# Side-chain substitutions in a minibinder against RdgC

Our target is the recombination-associated protein RdgC, from Enterobacteriaceae.

Target sequence: MFKHWKNITIYKLSREADLTHLEDKKKMILFTPCGSQDMAKFGFVSPFGDNSEVIAMHGNGFILVEAKRETKILPPPVIQRAIQEKIEKLEQEQARKLKKTEKDSLKDQVLHSLLPRAFSKFSVIQAIYDGSTKRIYINASARQAEDMLALMRKSLGSLPVVPLRALLNK

Starting minibinder sequence: MTLQERDDDTFDLLRHIRDNPDLQFGSTVEVELKSGNEIRLHMTLDEDGIITVSIELLKPGNN

Predicted complex (target, then binder):
Amino acid sequence: MFKHWKNITIYKLSREADLTHLEDKKKMILFTPCGSQDMAKFGFVSPFGDNSEVIAMHGNGFILVEAKRETKILPPPVIQRAIQEKIEKLEQEQARKLKKTEKDSLKDQVLHSLLPRAFSKFSVIQAIYDGSTKRIYINASARQAEDMLALMRKSLGSLPVVPLRALLNK
Amino acid sequence: MTLQERDDDTFDLLRHIRDNPDLQFGSTVEVELKSGNEIRLHMTLDEDGIITVSIELLKPGNN
């Protein structure tokens, strides 16, 4: 877990919040695998592994939660090539140009066909709350850390945080 | 590896980030965790003034 941390982004609670609900599996938006037509999924998992019902890890005044992301590997150039091939085939067979609405329908058909066959990549984000400093540490870049904060807000109802800023504002 | 051993290393790292007086913005420090892992911490700011800490394993411990 810790061995894979390369970059930590730090936030601070801007006012009092009850983060004990991070333990409440009923409130946490849980990870579910992508279905046949899903491009991505993101949700909480147990930090103790898939066989555990425990959604948060506690120790030394810290609370750790873990989220998993599944993203289909389906690059835009691959999609665009598949769409173009279908357009060219139909235009040749019908001896005419397709209308925009017909091209949009083919885009949907291609995506619908490709998604269930695409491989997935997985990633994990951990967030750790320190009750003594009211800080949240996230093992991600600021952009990815905002995704984790959004997930936490949806689960908890509110999460009033600001980025921890340099001591220039002492 | 037990759950406690995994948890101690993670929380020990965060304790250093929180409490180490030598870890200042733009600084680099090297610390030894309770596990024996030796790590390098570098505290930086991104262009928006957000604090980021980079972590590098220098030497694995005995576990």

Every structure and binding change here is a computational prediction, not an experimental observation.

## Round 1: Arg15 to Gly

We begin in the binder's first helix with Arg15 to Gly, which is predicted to be neutral. The arginine only grazes the target's Phe62, and glycine makes no stable contact, so there seems to be little to lose. We keep the starting design.

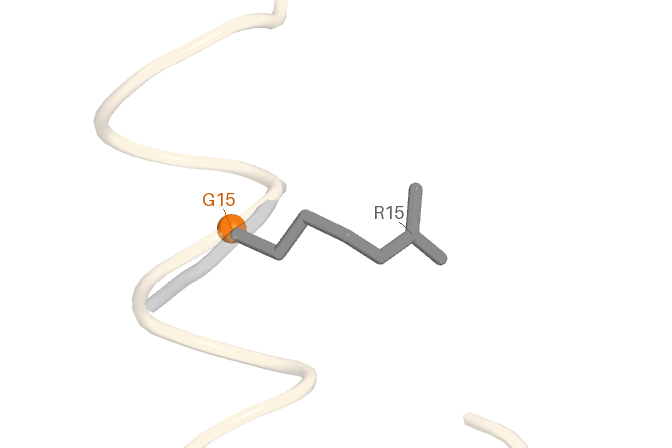
Arg15 to Gly, with no target residue near enough to draw; close-ups show the old side chain in gray, the new in orange and target residues in blue. In every panel, a dashed line is a polar contact in that particular model; the text goes by what most predictions agree on, which may be fewer bonds.

## Round 2: Ile55 to Val

Ile55 to Val, in the binder's third strand, is predicted to strengthen binding greatly. Both residues rest against the target's Trp5 and Ile8 and share a backbone hydrogen bond with its Lys6, but valine also packs against that lysine. Elsewhere, binder Thr10 gains contact with target Trp5, while binder Ile51 loses its backbone bond to target Leu164.

Valine keeps the branched shape that suits a strand and is one carbon smaller, which may let the two chains settle together better. We carry Val55 forward.

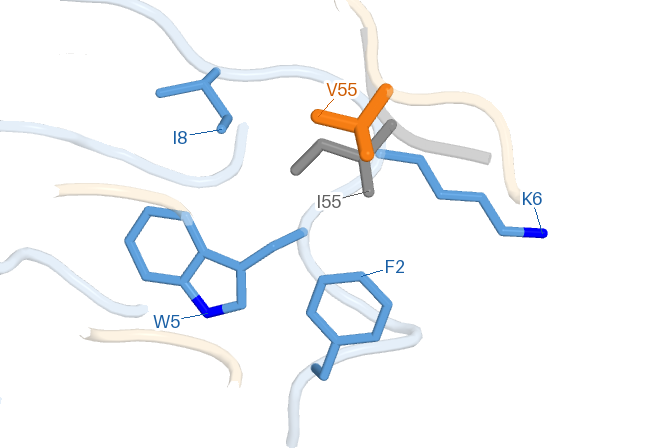
Ile55 to Val, with target Phe2, Trp5, Lys6 and Ile8.

## Round 3: Leu14 to Phe

Back in the first helix, Leu14 to Phe is predicted to be deleterious. Leucine lies against the target's Ile128 and Tyr137, and phenylalanine extends that reach to Trp5, Ile8 and Phe62. But look along the helix: binder Asp7 loses target Met1, and binder Thr10 loses target Trp5. The ring may be making room for itself at its neighbors' expense, so Leu14 stays.

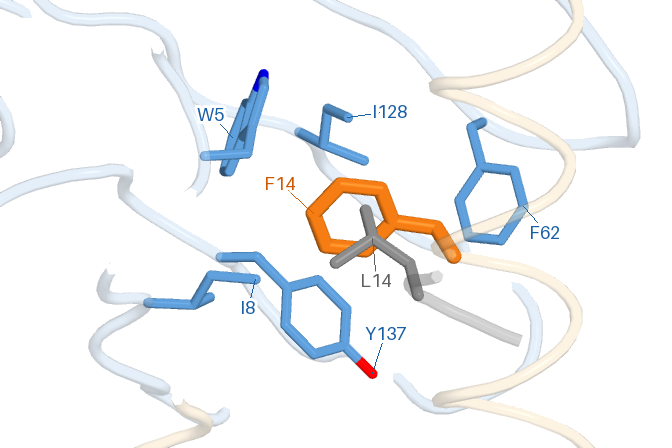
Leu14 to Phe, among target Trp5, Ile8, Phe62, Ile128 and Tyr137.

## Round 4: Ile17 to Tyr

One helical turn further on, Ile17 to Tyr is predicted to weaken binding severely. Isoleucine makes only glancing contact with the target's Ile8, Ile10, Arg135 and Tyr137. With tyrosine, the binder cannot be placed reliably, so we have no new contacts to interpret. The ring may simply be too large, though that is a guess. We keep Ile17.

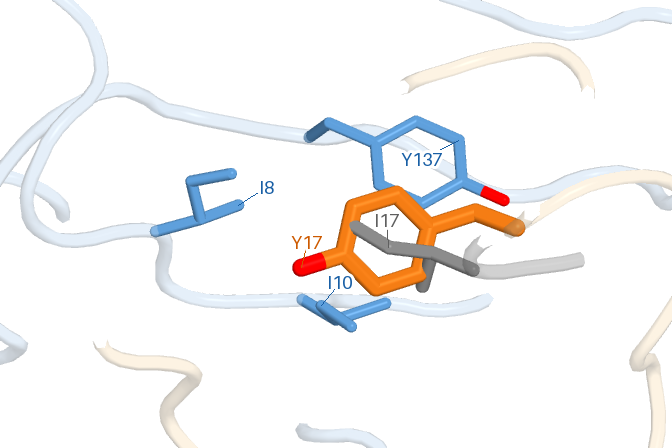
Ile17 to Tyr, near target Ile8, Ile10 and Tyr137.

## Round 5: Val53 to Met

Val53 to Met, in the third strand, is predicted to be strongly deleterious. The backbone hydrogen bond to target Ile8 survives, and binder Arg6 even gains a salt bridge to target Glu66, so the contacts don't explain the result. Perhaps flexible methionine supports the strand less well than compact valine. We set it aside.

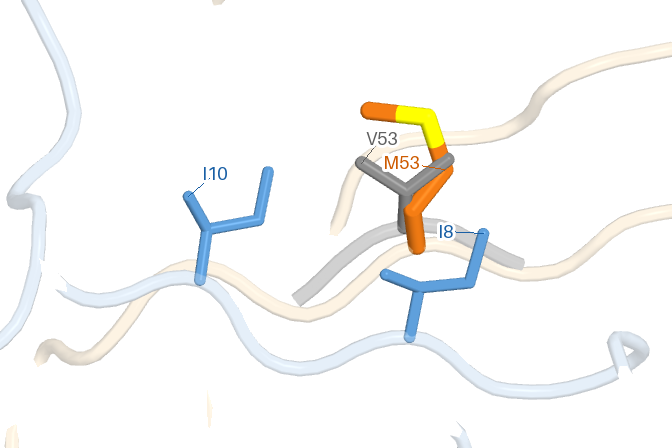
Val53 to Met, beside target Ile8 and Ile10.

## Round 6: Leu33 to Arg

In the first strand, Leu33 to Arg is predicted to weaken binding. Leucine offers a nonpolar surface to the target's Phe2, whereas arginine finds no lasting partner. Binder Leu13 also loses that phenylalanine, and binder Asp7 loses target Met1. A charge here probably disturbs the hydrophobic patch that receives the start of the target chain. Leu33 stays.

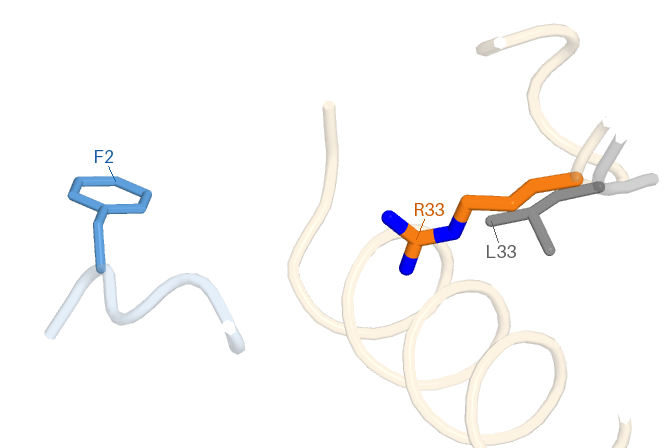
Leu33 to Arg, with target Phe2.

## Round 7: Phe11 to Ile

Phe11 to Ile, in the first helix, is predicted to be beneficial. Phenylalanine touches the target's Phe62 and Ile128, and isoleucine retains only Phe62. The gains appear earlier in the helix, where binder Leu3 forms a backbone hydrogen bond with target His58 and binder Arg6 a salt bridge with target Glu66. A smaller side chain may let that end sit more snugly. Ile11 joins Val55 in the best design so far.

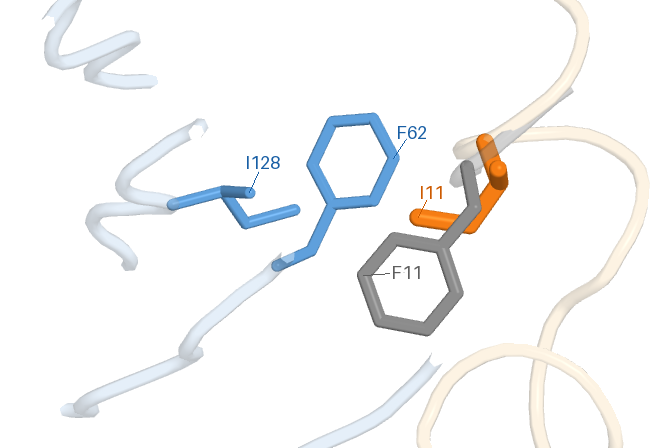
Phe11 to Ile, with target Phe62 and Ile128.

## Round 8: Val53 to Lys

We return to the third strand for Val53 to Lys, and binding is predicted to weaken sharply. Lysine keeps the backbone bond to target Ile8 and adds contact with target Ile10. However, binder Ile51 loses its backbone bond to that same Ile10, and binder Ile50 loses target Tyr11. This suggests that a long side chain disturbs the neighboring strand pairing. We keep valine.

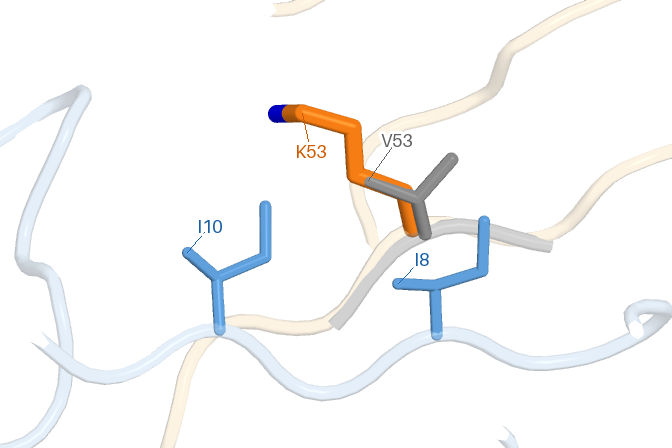
Val53 to Lys, beside target Ile8 and Ile10.

## Round 9: Leu45 to Asp

Leu45 to Asp, in the second strand, is predicted to leave binding essentially unchanged. Leucine leans against the target's Arg165, and aspartate preserves that contact while adding a salt bridge. Why no gain? Possibly the attraction only repays the cost of taking water away from the charged groups. We don't carry it forward.

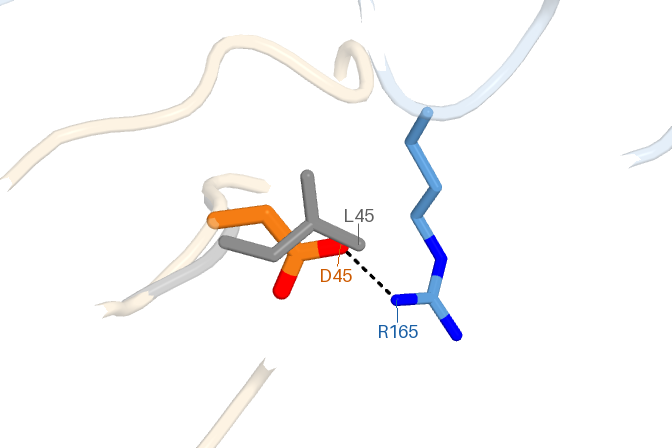
Leu45 to Asp, with target Arg165.

## Round 10: Leu3 to Tyr

At the start of the first helix, Leu3 to Tyr is predicted to be highly deleterious. Leucine nestles among the target's Met57, Phe62, Leu64 and Ile128, with a backbone bond to His58. Tyrosine touches only target Phe48 and Met57, and binder Arg6 loses its salt bridge. The larger, polar-tipped ring apparently cannot take leucine's place in this hydrophobic patch. Leu3 stays.

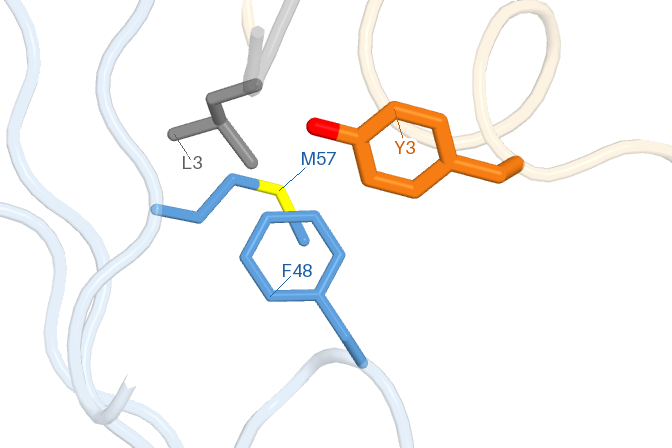
Leu3 to Tyr, with the old binder overlaid on the new pose, near target Phe48 and Met57.

## Round 11: Arg18 to Pro

At the other end of that helix, Arg18 to Pro is predicted to weaken binding. On the target, arginine forms a salt bridge with Asp130, hydrogen-bonds to Ser132 and touches Thr133. Proline gives all this up for a backbone hydrogen bond to target Arg135, and binder Ile51 loses its backbone bond to target Ile10. That looks like a poor trade, and proline may also distort the helix. We retain arginine.

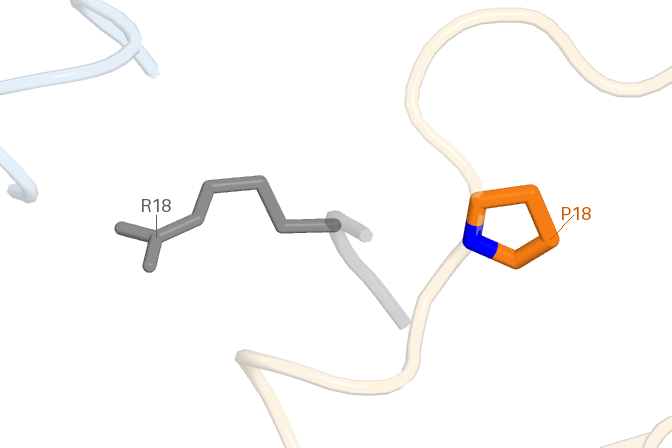
Arg18 to Pro, with the old binder overlaid on the new pose and no target residue near enough to draw.

## Round 12: Asp7 to Pro

Asp7 to Pro, within the first helix, is predicted to be deleterious. Aspartate touches target Met1 and hydrogen-bonds to its backbone, while proline holds on to nothing consistently. Next door, binder Arg6 loses its links to target Pro47 and Glu66. Proline lacks the backbone hydrogen that a helix uses, so local distortion may compound the lost contacts. The best design so far is unchanged.

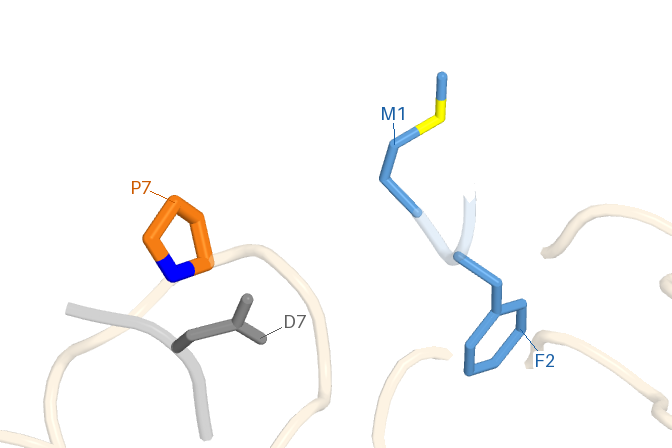
Asp7 to Pro, with target Met1 and Phe2.

## Round 13: Arg6 to Ile

The neighboring substitution, Arg6 to Ile, is predicted to be neutral. Arginine touches the target's Met57, bonds to the backbone of Pro47 and pairs with Glu66. Isoleucine instead lies against target Met57, His58, Phe62 and Leu64, with a backbone bond to His58.

Notice, though, that binder Leu3 loses its own links to target Met57, His58 and Leu64. One residue seems to take over another's job for no net gain, and we keep Arg6.

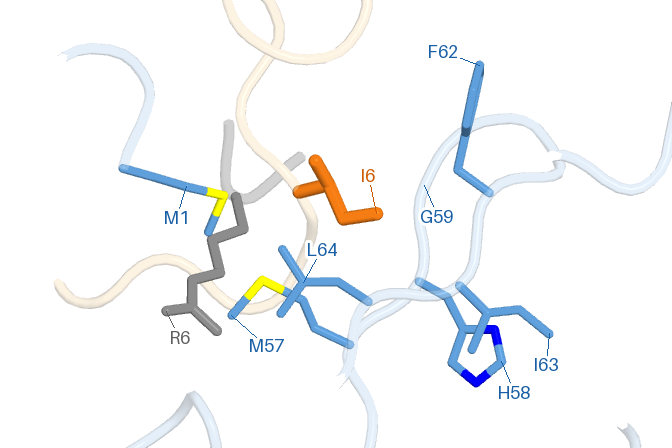
Arg6 to Ile, with the old binder overlaid on the new pose, near target residues including Met57, His58, Phe62 and Leu64.

## Round 14: Val53 to Tyr

Val53 to Tyr, in the third strand, is predicted to weaken binding greatly. The backbone bond to target Ile8 persists and the ring reaches target Ile10, but binder Ile50, Ile51 and Thr52 lose their packing against target Tyr11, Ile10 and Thr9, respectively.

Methionine, lysine and tyrosine differ widely in chemistry, yet all are larger than valine and lack its branch next to the backbone. Size and shape are the likely common factor, and Val53 stays.

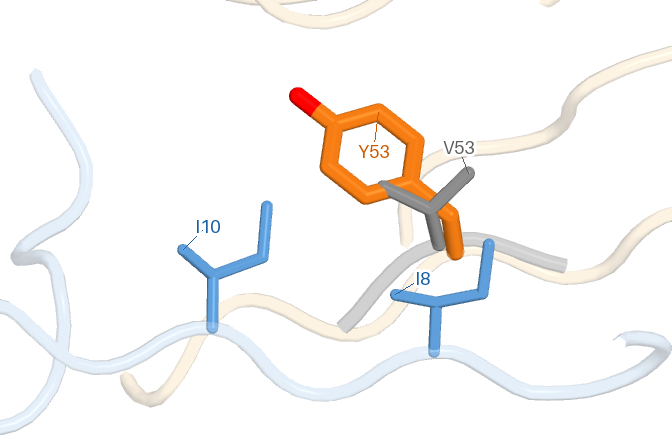
Val53 to Tyr, beside target Ile8 and Ile10.

## Round 15: Leu3 to Lys

Leu3 to Lys, early in the first helix, is predicted to be strongly deleterious. Lysine leaves leucine's hydrophobic site, touching target Phe48 and hydrogen-bonding to the backbone there and at Pro47. Binder Gln4 also loses its hydrogen bond to target Asn60. As with tyrosine, the new contacts appear to be poor compensation for leaving the patch around target Phe62. We keep leucine.

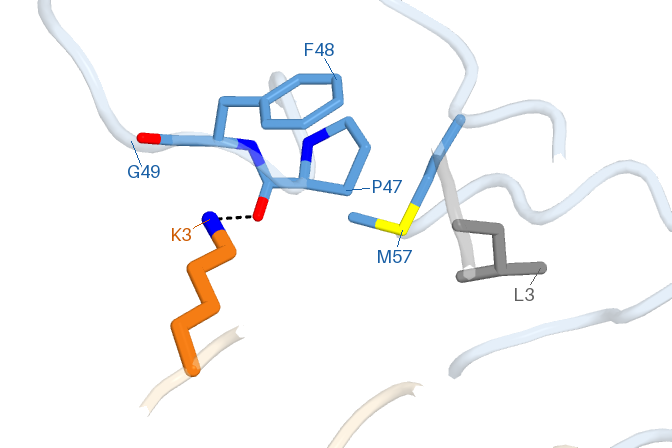
Leu3 to Lys, with the old binder overlaid on the new pose, near target Pro47, Phe48, Gly49 and Met57.

## Round 16: Asp7 to Phe

One turn along the helix, Asp7 to Phe is predicted to strengthen binding. Where aspartate engages target Met1, the ring sits among the target's Phe2, Met57, His58, Phe62, Leu64 and Ile128. Binder Leu3 picks up target Phe48 while giving up target Leu64 and the backbone bond to His58.

Covering this largely nonpolar surface with an aromatic ring probably outweighs the lost hydrogen bonds. Phe7 joins Ile11 and Val55 in the best design so far.

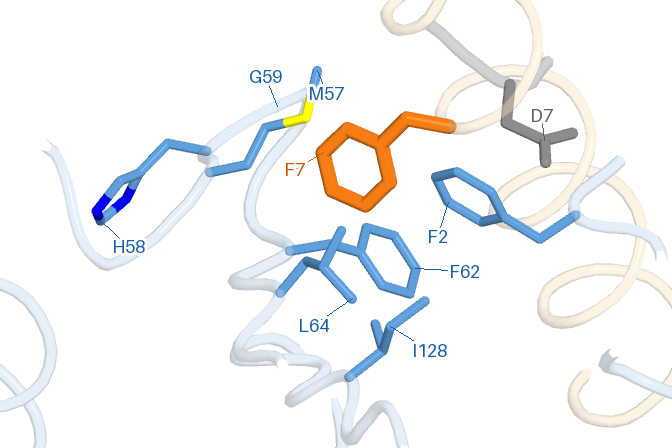
Asp7 to Phe, among target Phe2, Met57, His58, Gly59, Phe62, Leu64 and Ile128.

## Round 17: Phe7 to Tyr

At the same position, Phe7 to Tyr is predicted to be neutral. Tyrosine stays against the target's Phe2, Met57, His58 and Leu64, adds Gly59, and hydrogen-bonds to the backbones of Gly59 and Phe62. It no longer packs against target Phe62 or Ile128, although binder Ile11 now reaches the latter. The polar gains may roughly balance the lost packing, and we keep Phe7.

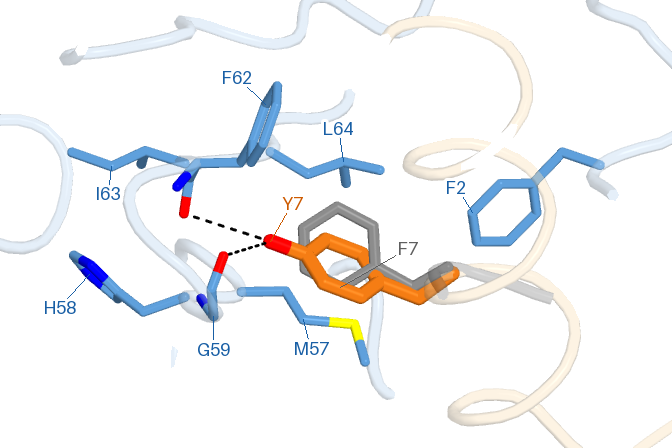
Phe7 to Tyr, among target Phe2, Met57, His58, Gly59, Phe62, Ile63 and Leu64.

## The best design and what the predictions favor

Our best design overall combines Asp7 to Phe, Phe11 to Ile and Ile55 to Val. It is predicted to bind far more strongly than the starting design, and its interface is modelled with confidence.

Final sequence: MTLQERFDDTIDLLRHIRDNPDLQFGSTVEVELKSGNEIRLHMTLDEDGIITVSVELLKPGNN

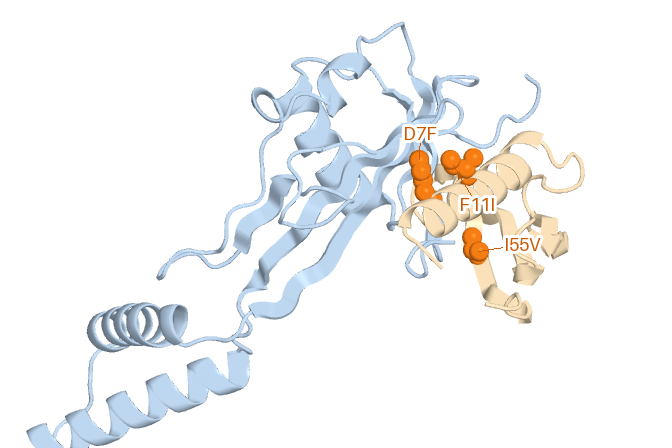
The whole final complex, with the target in pale blue, the binder in pale orange and the substituted side chains Phe7, Ile11 and Val55 as orange spheres.

So what does RdgC want from a binder? First, the predictions favor a helix with a hydrophobic face against the target's Phe2, Trp5, Met57, Phe62, Leu64 and Ile128. On the binder, that means leucine at position 3, phenylalanine or tyrosine at 7, isoleucine at 11 and leucine at 14. Further along, binder Arg18 supplies a charged partner for target Asp130.

Second, they favor a strand that pairs backbone to backbone with the target's Lys6 and Ile8, carrying small, branched valines at binder positions 53 and 55. By contrast, binder positions 6, 15 and 45 each tolerate the one substitution tried.

The predictions argue against rings at binder positions 3, 11, 14 and 17, long side chains at 53, positive charges at 3 and 33, and proline at 7 and 18. They also caution us against judging a side chain by its own new contacts: we have to ask what its neighbors give up to accommodate it.